The target is a GSKIP domain-containing protein from the yeast Pichia.

Target sequence: MSEVFCLKEYQFIVDNYTKLKYLEPLITKIELVKSDHSSSHLKVTWIEQVSERVFVDHEGWYVNPSEKYPTFEALAMKRSGGYHVKWGEALTERLNELDQLESD

The binder is a nanobody, numbered sequentially along its chain rather than by an antibody scheme.

Starting sequence: QVQLQESGGGLVAAGGSLRLSCAASGNTFGISLMGWYRQAPGKERELVASIANFDTTKYADSVKGRFTISRDNAKNTVYLAMASLKPEDTAVYYCAALKVPILTSRYPGTEATAYWGQGTQVTVSS

Predicted structure:
Amino acid sequence: MSEVFCLKEYQFIVDNYTKLKYLEPLITKIELVKSDHSSSHLKVTWIEQVSERVFVDHEGWYVNPSEKYPTFEALAMKRSGGYHVKWGEALTERLNELDQLESD
Amino acid sequence: QVQLQESGGGLVAAGGSLRLSCAASGNTFGISLMGWYRQAPGKERELVASIANFDTTKYADSVKGRFTISRDNAKNTVYLAMASLKPEDTAVYYCAALKVPILTSRYPGTEATAYWGQGTQVTVSS
Repeated sequence: MSEVFCLKEYQFIVDNYTKLKYLEPLITKIELVKSDHSSSHLKVTWIEQVSERVFVDHEGWYVNPSEKYPTFEALAMKRSGGYHVKWGEALTERLNELDQLESD
Repeated sequence: QVQLQESGGGLVAAGGSLRLSCAASGNTFGISLMGWYRQAPGKERELVASIANFDTTKYADSVKGRFTISRDNAKNTVYLAMASLKPEDTAVYYCAALKVPILTSRYPGTEATAYWGQGTQVTVSS
């Protein structure tokens, strides 16, 4: 897995949680941390106000390399109970918005 | 590109039960939420219950404790078990599905897409 591929994956996640309004409430803060001397990663502050270093490789997303997940969202569900609770609410709110637009 | 087919509606006495089913077909990869809305005559369509991937659920306050949403992922089918039915539950019930780009697309800016079924009538007699 190339460094360029990993950076693209990280930036995709940062863009989603900073640019898509319905996802913004799920995570307090997310930053791409680039490093010349160690692995780049995401610094994620969950809504519980706990920060963790999040990595991606060819096997998936992880905080602990012995427990990898196929998507960032799957990892977030395990690392943040608040993310899990709010996920259904966020998607439902988006569907409600789309319903209102169609009704008008 | 996604078709939703509801079944299980009908006439039932107050206090009774019904089970609605909604089967999704077509390009169902990436559906992240399914749910039920209802519309009574002269009213706006309102959320009844929803179930997201990872099995998180939401219910309207008016149905909590009486209605249960569930999903069979192998069949792309969502169910609404309705118990202790009341005349005010009378409505056309619509199945809905939402595709969210973050789960099916790697690029931001792709709009979420909603799909709707044709509706099934539920009538609760007093």

The site is mostly helical, with nonpolar target residues such as F12, W87, L91 and L95 among polar ones such as E9, T92 and D99. Every structure and outcome here is a computed view of the interface, not a laboratory measurement. Each step mutates the parent, the best design so far.

## Step 1: K58S+P108V+A114I

Binder K58 (CDR2) rests on target T92, and P108 and A114 (CDR3) on target F12 and L98. What does K58S+P108V+A114I do?

Prediction: The modelled interaction gets weaker. I114 adds target L95, but S58 and V108 only graze their partners, which may outweigh that gain.

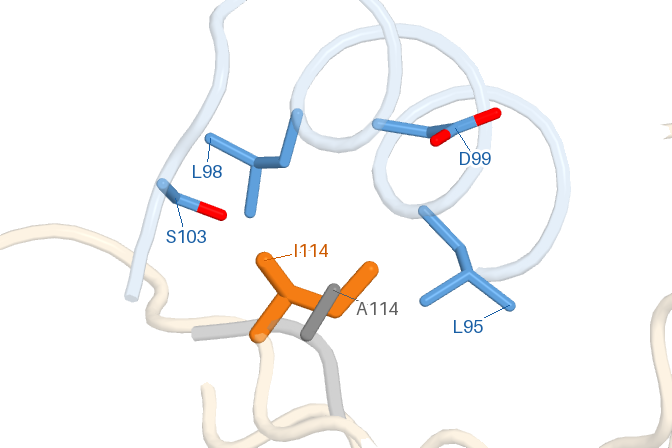
A114I, old side chain gray and new orange, with target L95, L98 and D99 in blue. In every panel, a dashed line is a polar contact in that particular model; the description keeps to bonds found in a majority of the models.

## Step 2: L33G

Binder L33 (CDR1) lies against target L91 and L95. What if L33G removes its side chain?

Prediction: Predicted affinity falls sharply, and no reliable pose emerges. Glycine probably leaves a gap over these leucines.

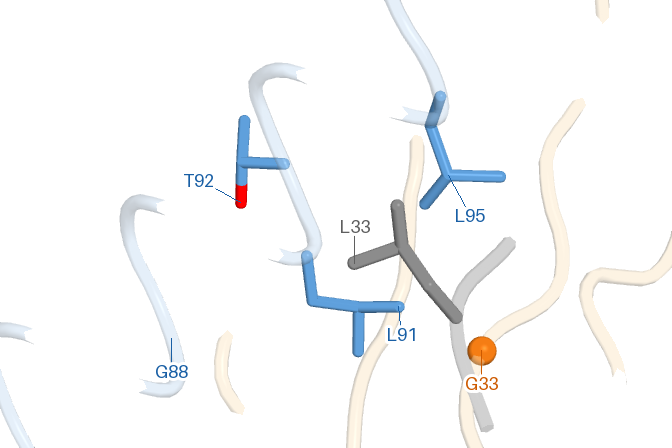
L33G beside target L91 and L95.

## Step 3: L33W+Y107R

L33W+Y107R enlarges that same leucine and puts a charge at binder Y107 (CDR3), which has no lasting contact. How does it fare?

Prediction: It is expected to be a much weaker binder, with uncertain placement. Tryptophan may crowd the target helix, though Y107R could contribute.

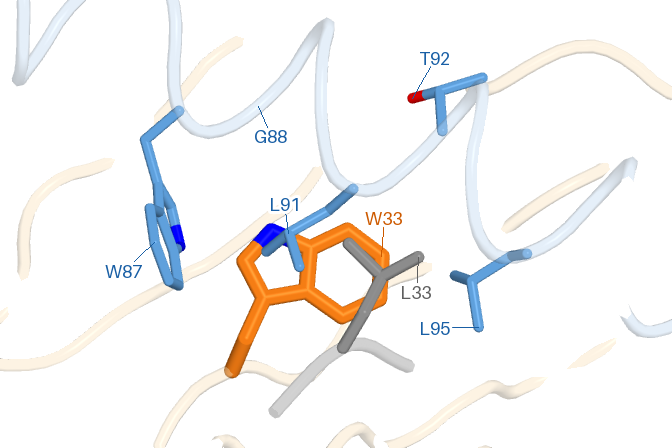
L33W beside target W87, L91 and L95.

## Step 4: N53G+L103W+Y107R

Binder N53 (CDR2) hydrogen-bonds to target W87, L103 (CDR3) touches target E73, and Y107 is free. What follows from N53G+L103W+Y107R?

Prediction: The variant is inferior by the score and has no dependable pose. A lost hydrogen bond, added bulk or added charge could be responsible.

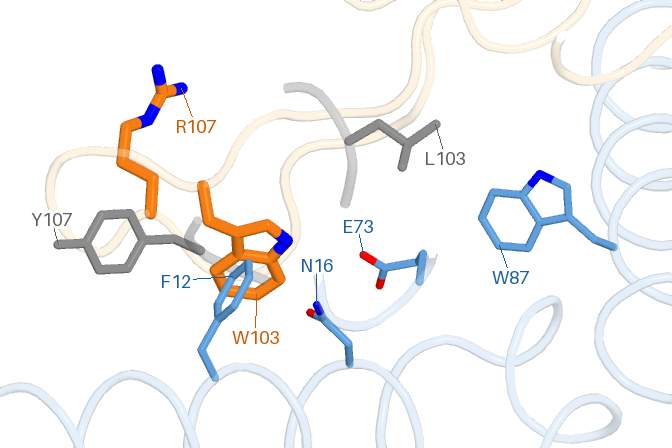
L103W and Y107R, overlaid on the parent's pose, with target F12, N16, E73 and W87.

## Step 5: K58Q+A96R+Y107N

Binder K58 touches target T92, A96 (CDR3) touches target L95, and Y107 has no steady partner. What does K58Q+A96R+Y107N bring?

Prediction: Predicted affinity rises, and this becomes the parent. Q58 hydrogen-bonds to target T92 and meets E89. R96 keeps target L95 and forms a salt bridge with D99, while binder R45 loses that bridge and two other framework contacts lapse. Binder L103 gains target N16 and Y17, and binder T104 bonds to target E9. The new polar pairings plausibly help, but no mutation is tested alone.

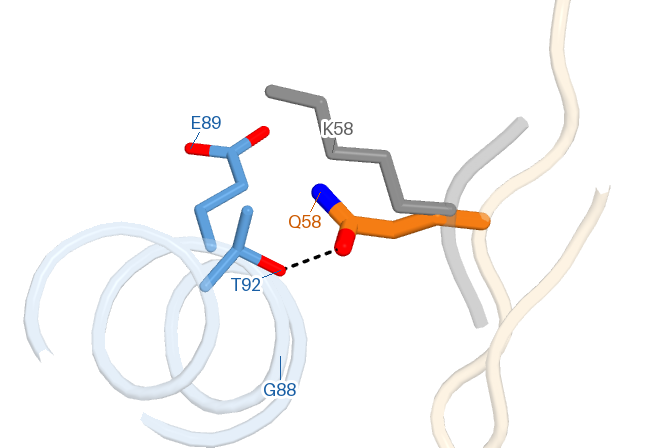
K58Q beside target G88, E89 and T92.

## Step 6: A112R

Binder A112 (CDR3) sits against target R94. What does the long, positive side chain of A112R do?

Prediction: The design is predicted to bind worse. R112 forms a salt bridge with target E102, but contacts with target W87, E9 and K8 are lost elsewhere. Accommodating arginine may shift the loops.

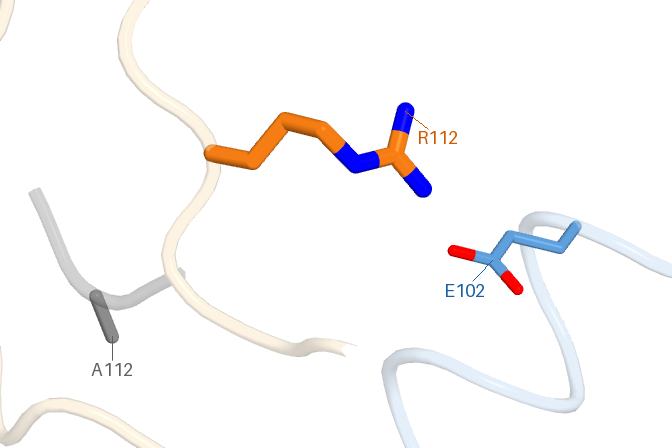
A112R with target E102, the parent overlaid on the new pose.

## Step 7: S32D+L33Q+R106K

Binder S32 and L33 (CDR1) both touch target L91, and R106 (CDR3) touches target F5. How does S32D+L33Q+R106K compare?

Prediction: The modelled interaction weakens. Q33 keeps target L91 and hydrogen-bonds to T92 and the G88 backbone, but D32 scarcely reaches L91 and K106 loses its partner. A charge beside leucine may be costly.

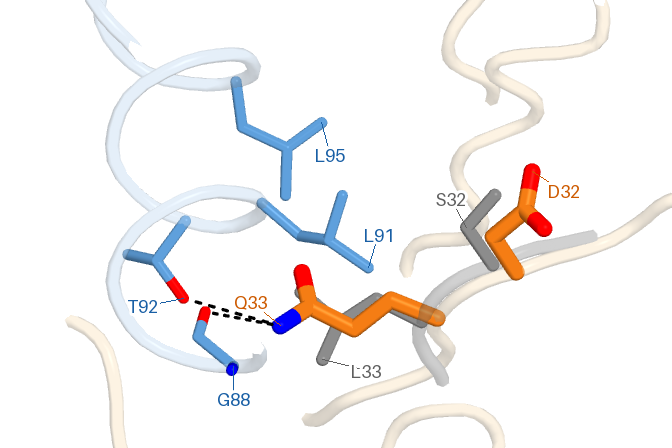
L33Q and S32D beside target G88, L91 and T92.

## Step 8: R96H+L98F+L103I

In CDR3, R96 contacts target L95 and D99; binder L98 covers target L91, R94 and L95; and L103 meets target F12, N16, Y17 and E73. What about R96H+L98F+L103I?

Prediction: It is far inferior by the score, with no trustworthy pose. Histidine probably forfeits the salt bridge, and both leucine replacements may fit poorly.

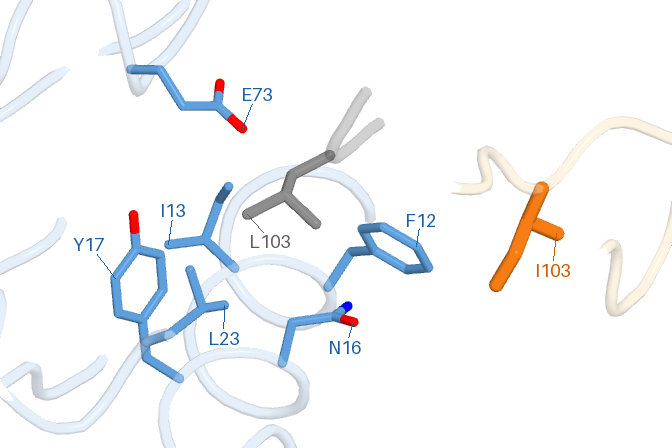
L103I, overlaid on the parent's pose, with target F12, N16, Y17 and E73.

## Step 9: A112G

What happens when A112G removes the binder methyl group that touches target R94?

Prediction: Predicted affinity falls. G112 only brushes target L98. Since arginine also loses here, alanine seems to offer contact without bulk.

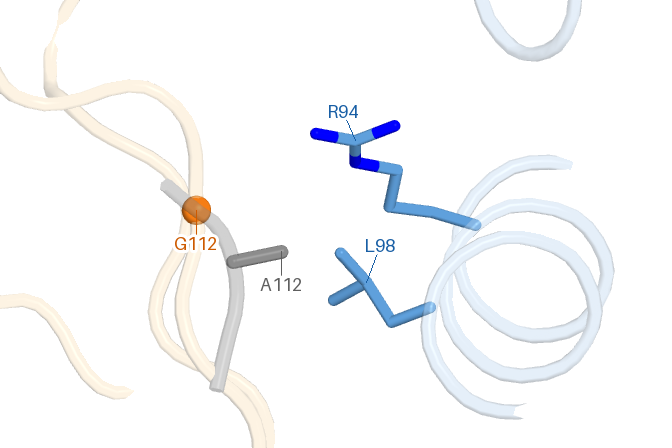
A112G beside target R94 and L98.

## Step 10: N53F

Binder N53 hydrogen-bonds to target W87. How does an aromatic ring, N53F, fare there?

Prediction: It is predicted to bind much worse and cannot be placed confidently. Phenylalanine cannot make that bond and may be too large.

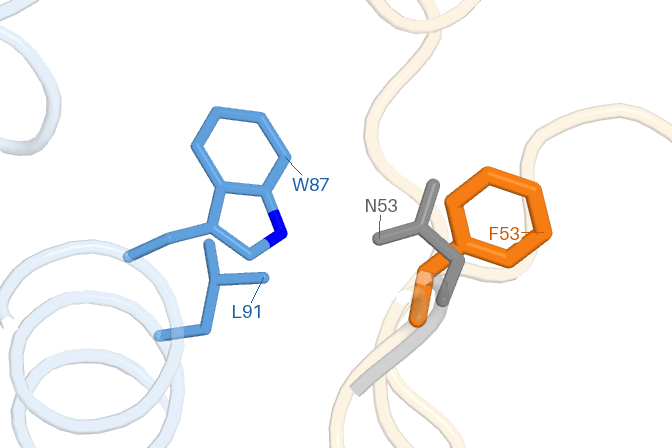
N53F beside target W87 and L91.

## Step 11: A52I+R96Q

Binder A52 (CDR2) grazes target W87, G88 and L91, while R96 contacts target L95 and D99. What does A52I+R96Q do?

Prediction: The modelled interaction gets far weaker, leaving the pose unresolved. Crowding by isoleucine, loss of arginine's charge, or both could explain it.

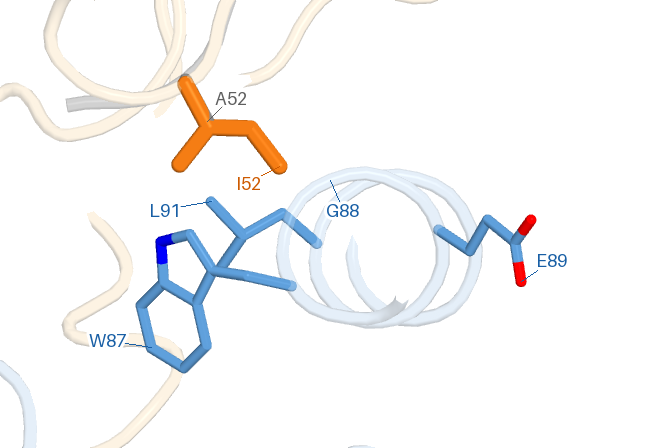
A52I, overlaid on the parent's pose, with target W87, G88 and L91.

## Step 12: L98T

Binder L98 lies across target L91, R94 and L95. What if L98T makes it shorter and more polar?

Prediction: Predicted affinity falls steeply, with no settled pose. Threonine probably cannot cover this nonpolar patch.

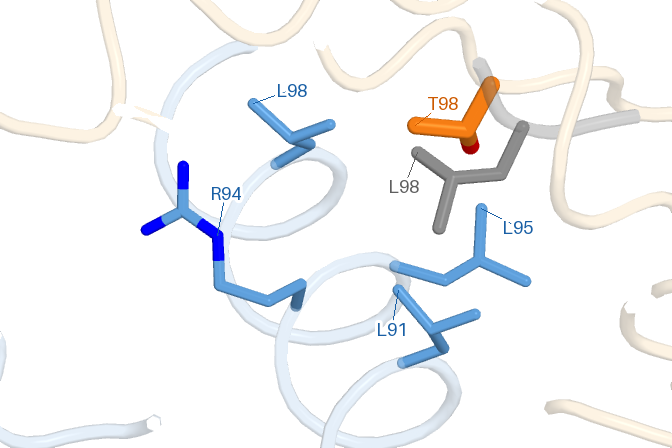
Binder L98T beside target L91, R94 and L95.

## Step 13: T104Y

Binder T104 (CDR3) hydrogen-bonds to target E9. What if T104Y carries the hydroxyl on a ring instead?

Prediction: A weaker binder is expected. Y104 holds no steady contact, and binder L103 leaves target N16 and Y17, although binder R106 pairs with target E9. The ring may displace the loop.

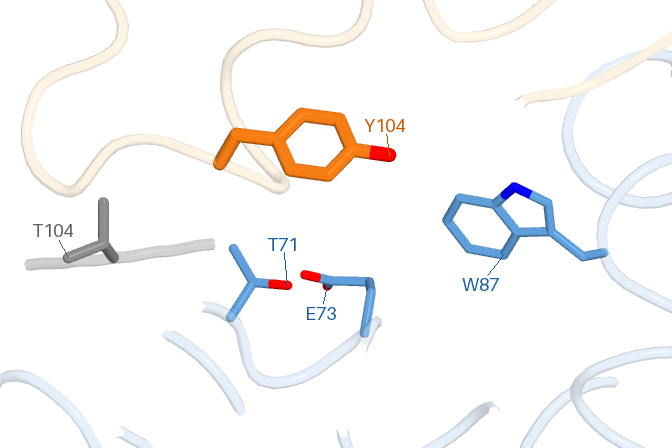
T104Y with target T71, E73 and W87, the parent overlaid on the new pose.

## Step 14: T28I+F54Y

Binder T28 (CDR1) has no lasting contact; F54 (CDR2) rests on target M77 and W87, its backbone bonded to target H84. How does T28I+F54Y compare?

Prediction: It is superior by the score and becomes the parent. Y54 keeps those contacts and adds target A74, while binder L103 leaves target E73. I28 stays unengaged, so tyrosine's longer reach is the likelier cause, though unproven.

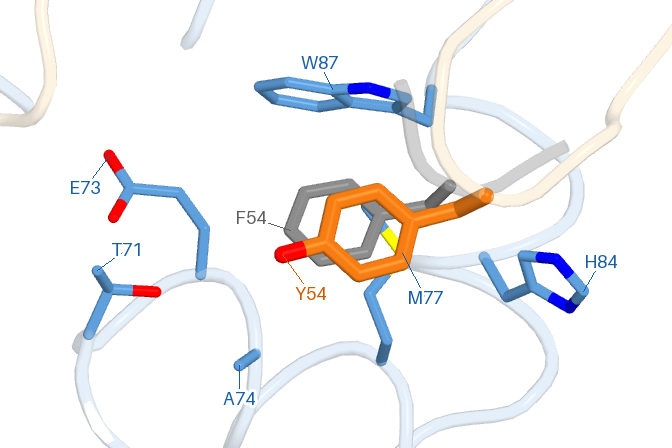
F54Y beside target A74, M77, H84 and W87.

## Step 15: G109N

Binder G109 (CDR3) has no steady target partner. What does adding a side chain with G109N do?

Prediction: The modelled interaction gets stronger, and the mutation is carried forward. N109 also lacks a partner, but binder T110 gains target F12 and L20, and Q58 bonds to the target G88 backbone. The effect may be indirect, through loop shape.

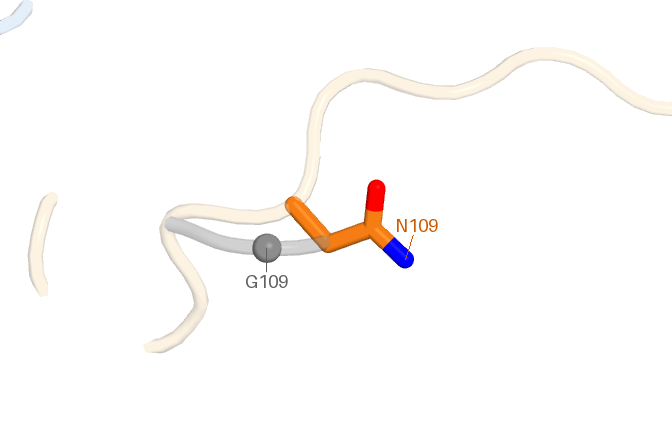
G109N, with no target residue near enough to draw.

## Step 16: T104N+A112G

Binder T104 bonds to target E9, and A112 touches target R94. What comes of T104N+A112G?

Prediction: It is predicted to bind much worse. Both new residues merely skim the target, and binder Q58 loses two hydrogen bonds. New bonds from binder Y37 and S50 apparently cannot compensate.

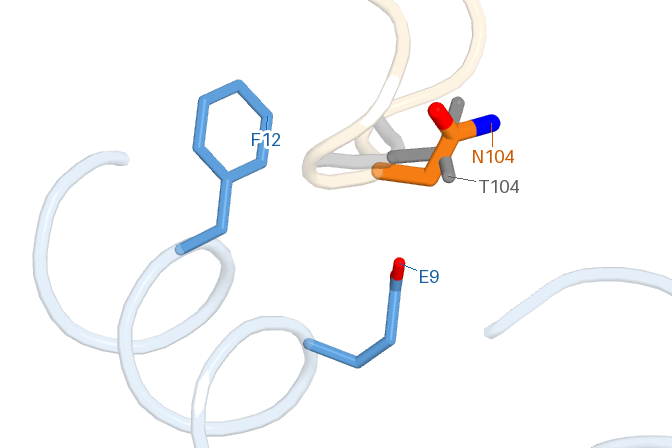
T104N beside target E9 and F12.

## Step 17: L33Q+Y54I

Binder L33 touches target L91, and Y54 contacts target M77, H84 and W87. How does L33Q+Y54I fare?

Prediction: Computed affinity falls sharply, and placement is uncertain. Q33 retained a pose in step 7, so losing the aromatic ring may matter, though the backgrounds differ.

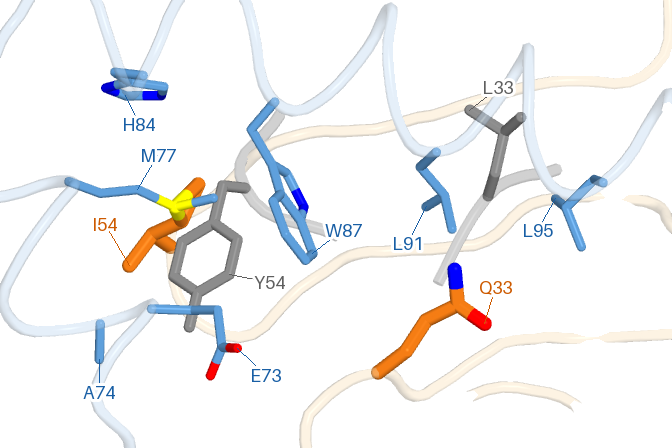
Y54I and L33Q with target M77, H84, W87 and L91.

## Step 18: L33H

What if L33H sets a polar ring where binder L33 meets target L91?

Prediction: The variant is inferior by the score. H33 keeps target L91 and hydrogen-bonds to T92, but binder S32 loses its hold on L91. Alongside the other replacements, this suggests a preference for a medium-sized nonpolar side chain.

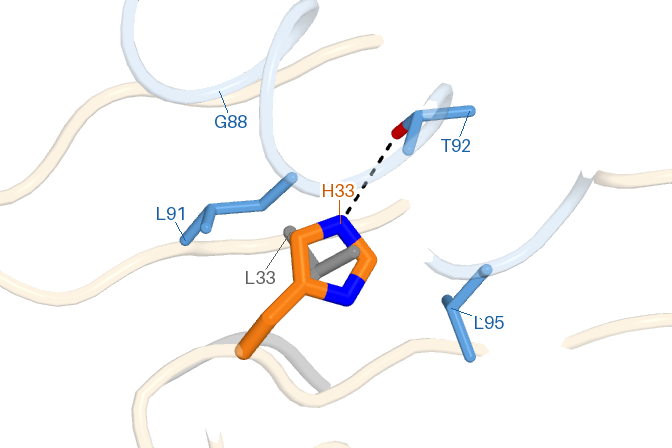
L33H beside target L91 and T92.

## What the predictions favor

The best design comes from step 15. It carries T28I+F54Y+K58Q+A96R+Y107N+G109N, has a confidently modelled interface, and is predicted to bind far better than the start.

Final sequence: QVQLQESGGGLVAAGGSLRLSCAASGNIFGISLMGWYRQAPGKERELVASIANYDTTQYADSVKGRFTISRDNAKNTVYLAMASLKPEDTAVYYCRALKVPILTSRNPNTEATAYWGQGTQVTVSS

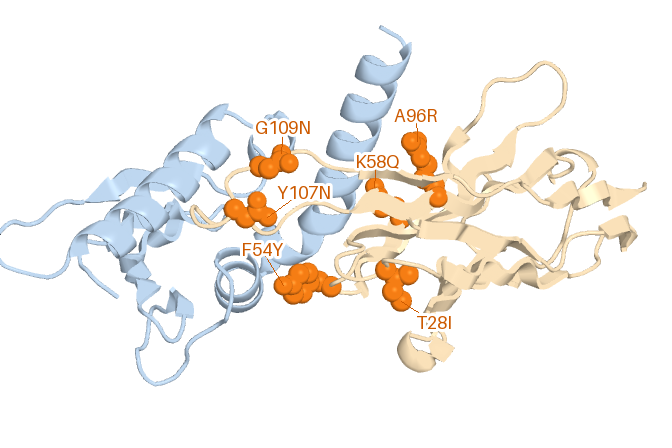
The final complex, target pale blue and binder pale orange, with mutated side chains as orange spheres.

The predictions favor leucines at binder 33 and 98 over the target's L91 and L95 patch, and an aromatic residue at 54 against target M77 and W87. Polar partners surround this core: binder N53 for target W87, Q58 for target T92, and R96 for target D99, the latter two supported only by combined mutations. Further along CDR3, they favor L103 against target F12 and Y17, T104 bonded to target E9, a small alanine at 112, and asparagine over glycine at 109.

They disfavor shrinking the core leucines or making them polar, placing large rings at binder 53 or 104, and gaining a hydrogen bond or salt bridge at the expense of the loops' existing packing.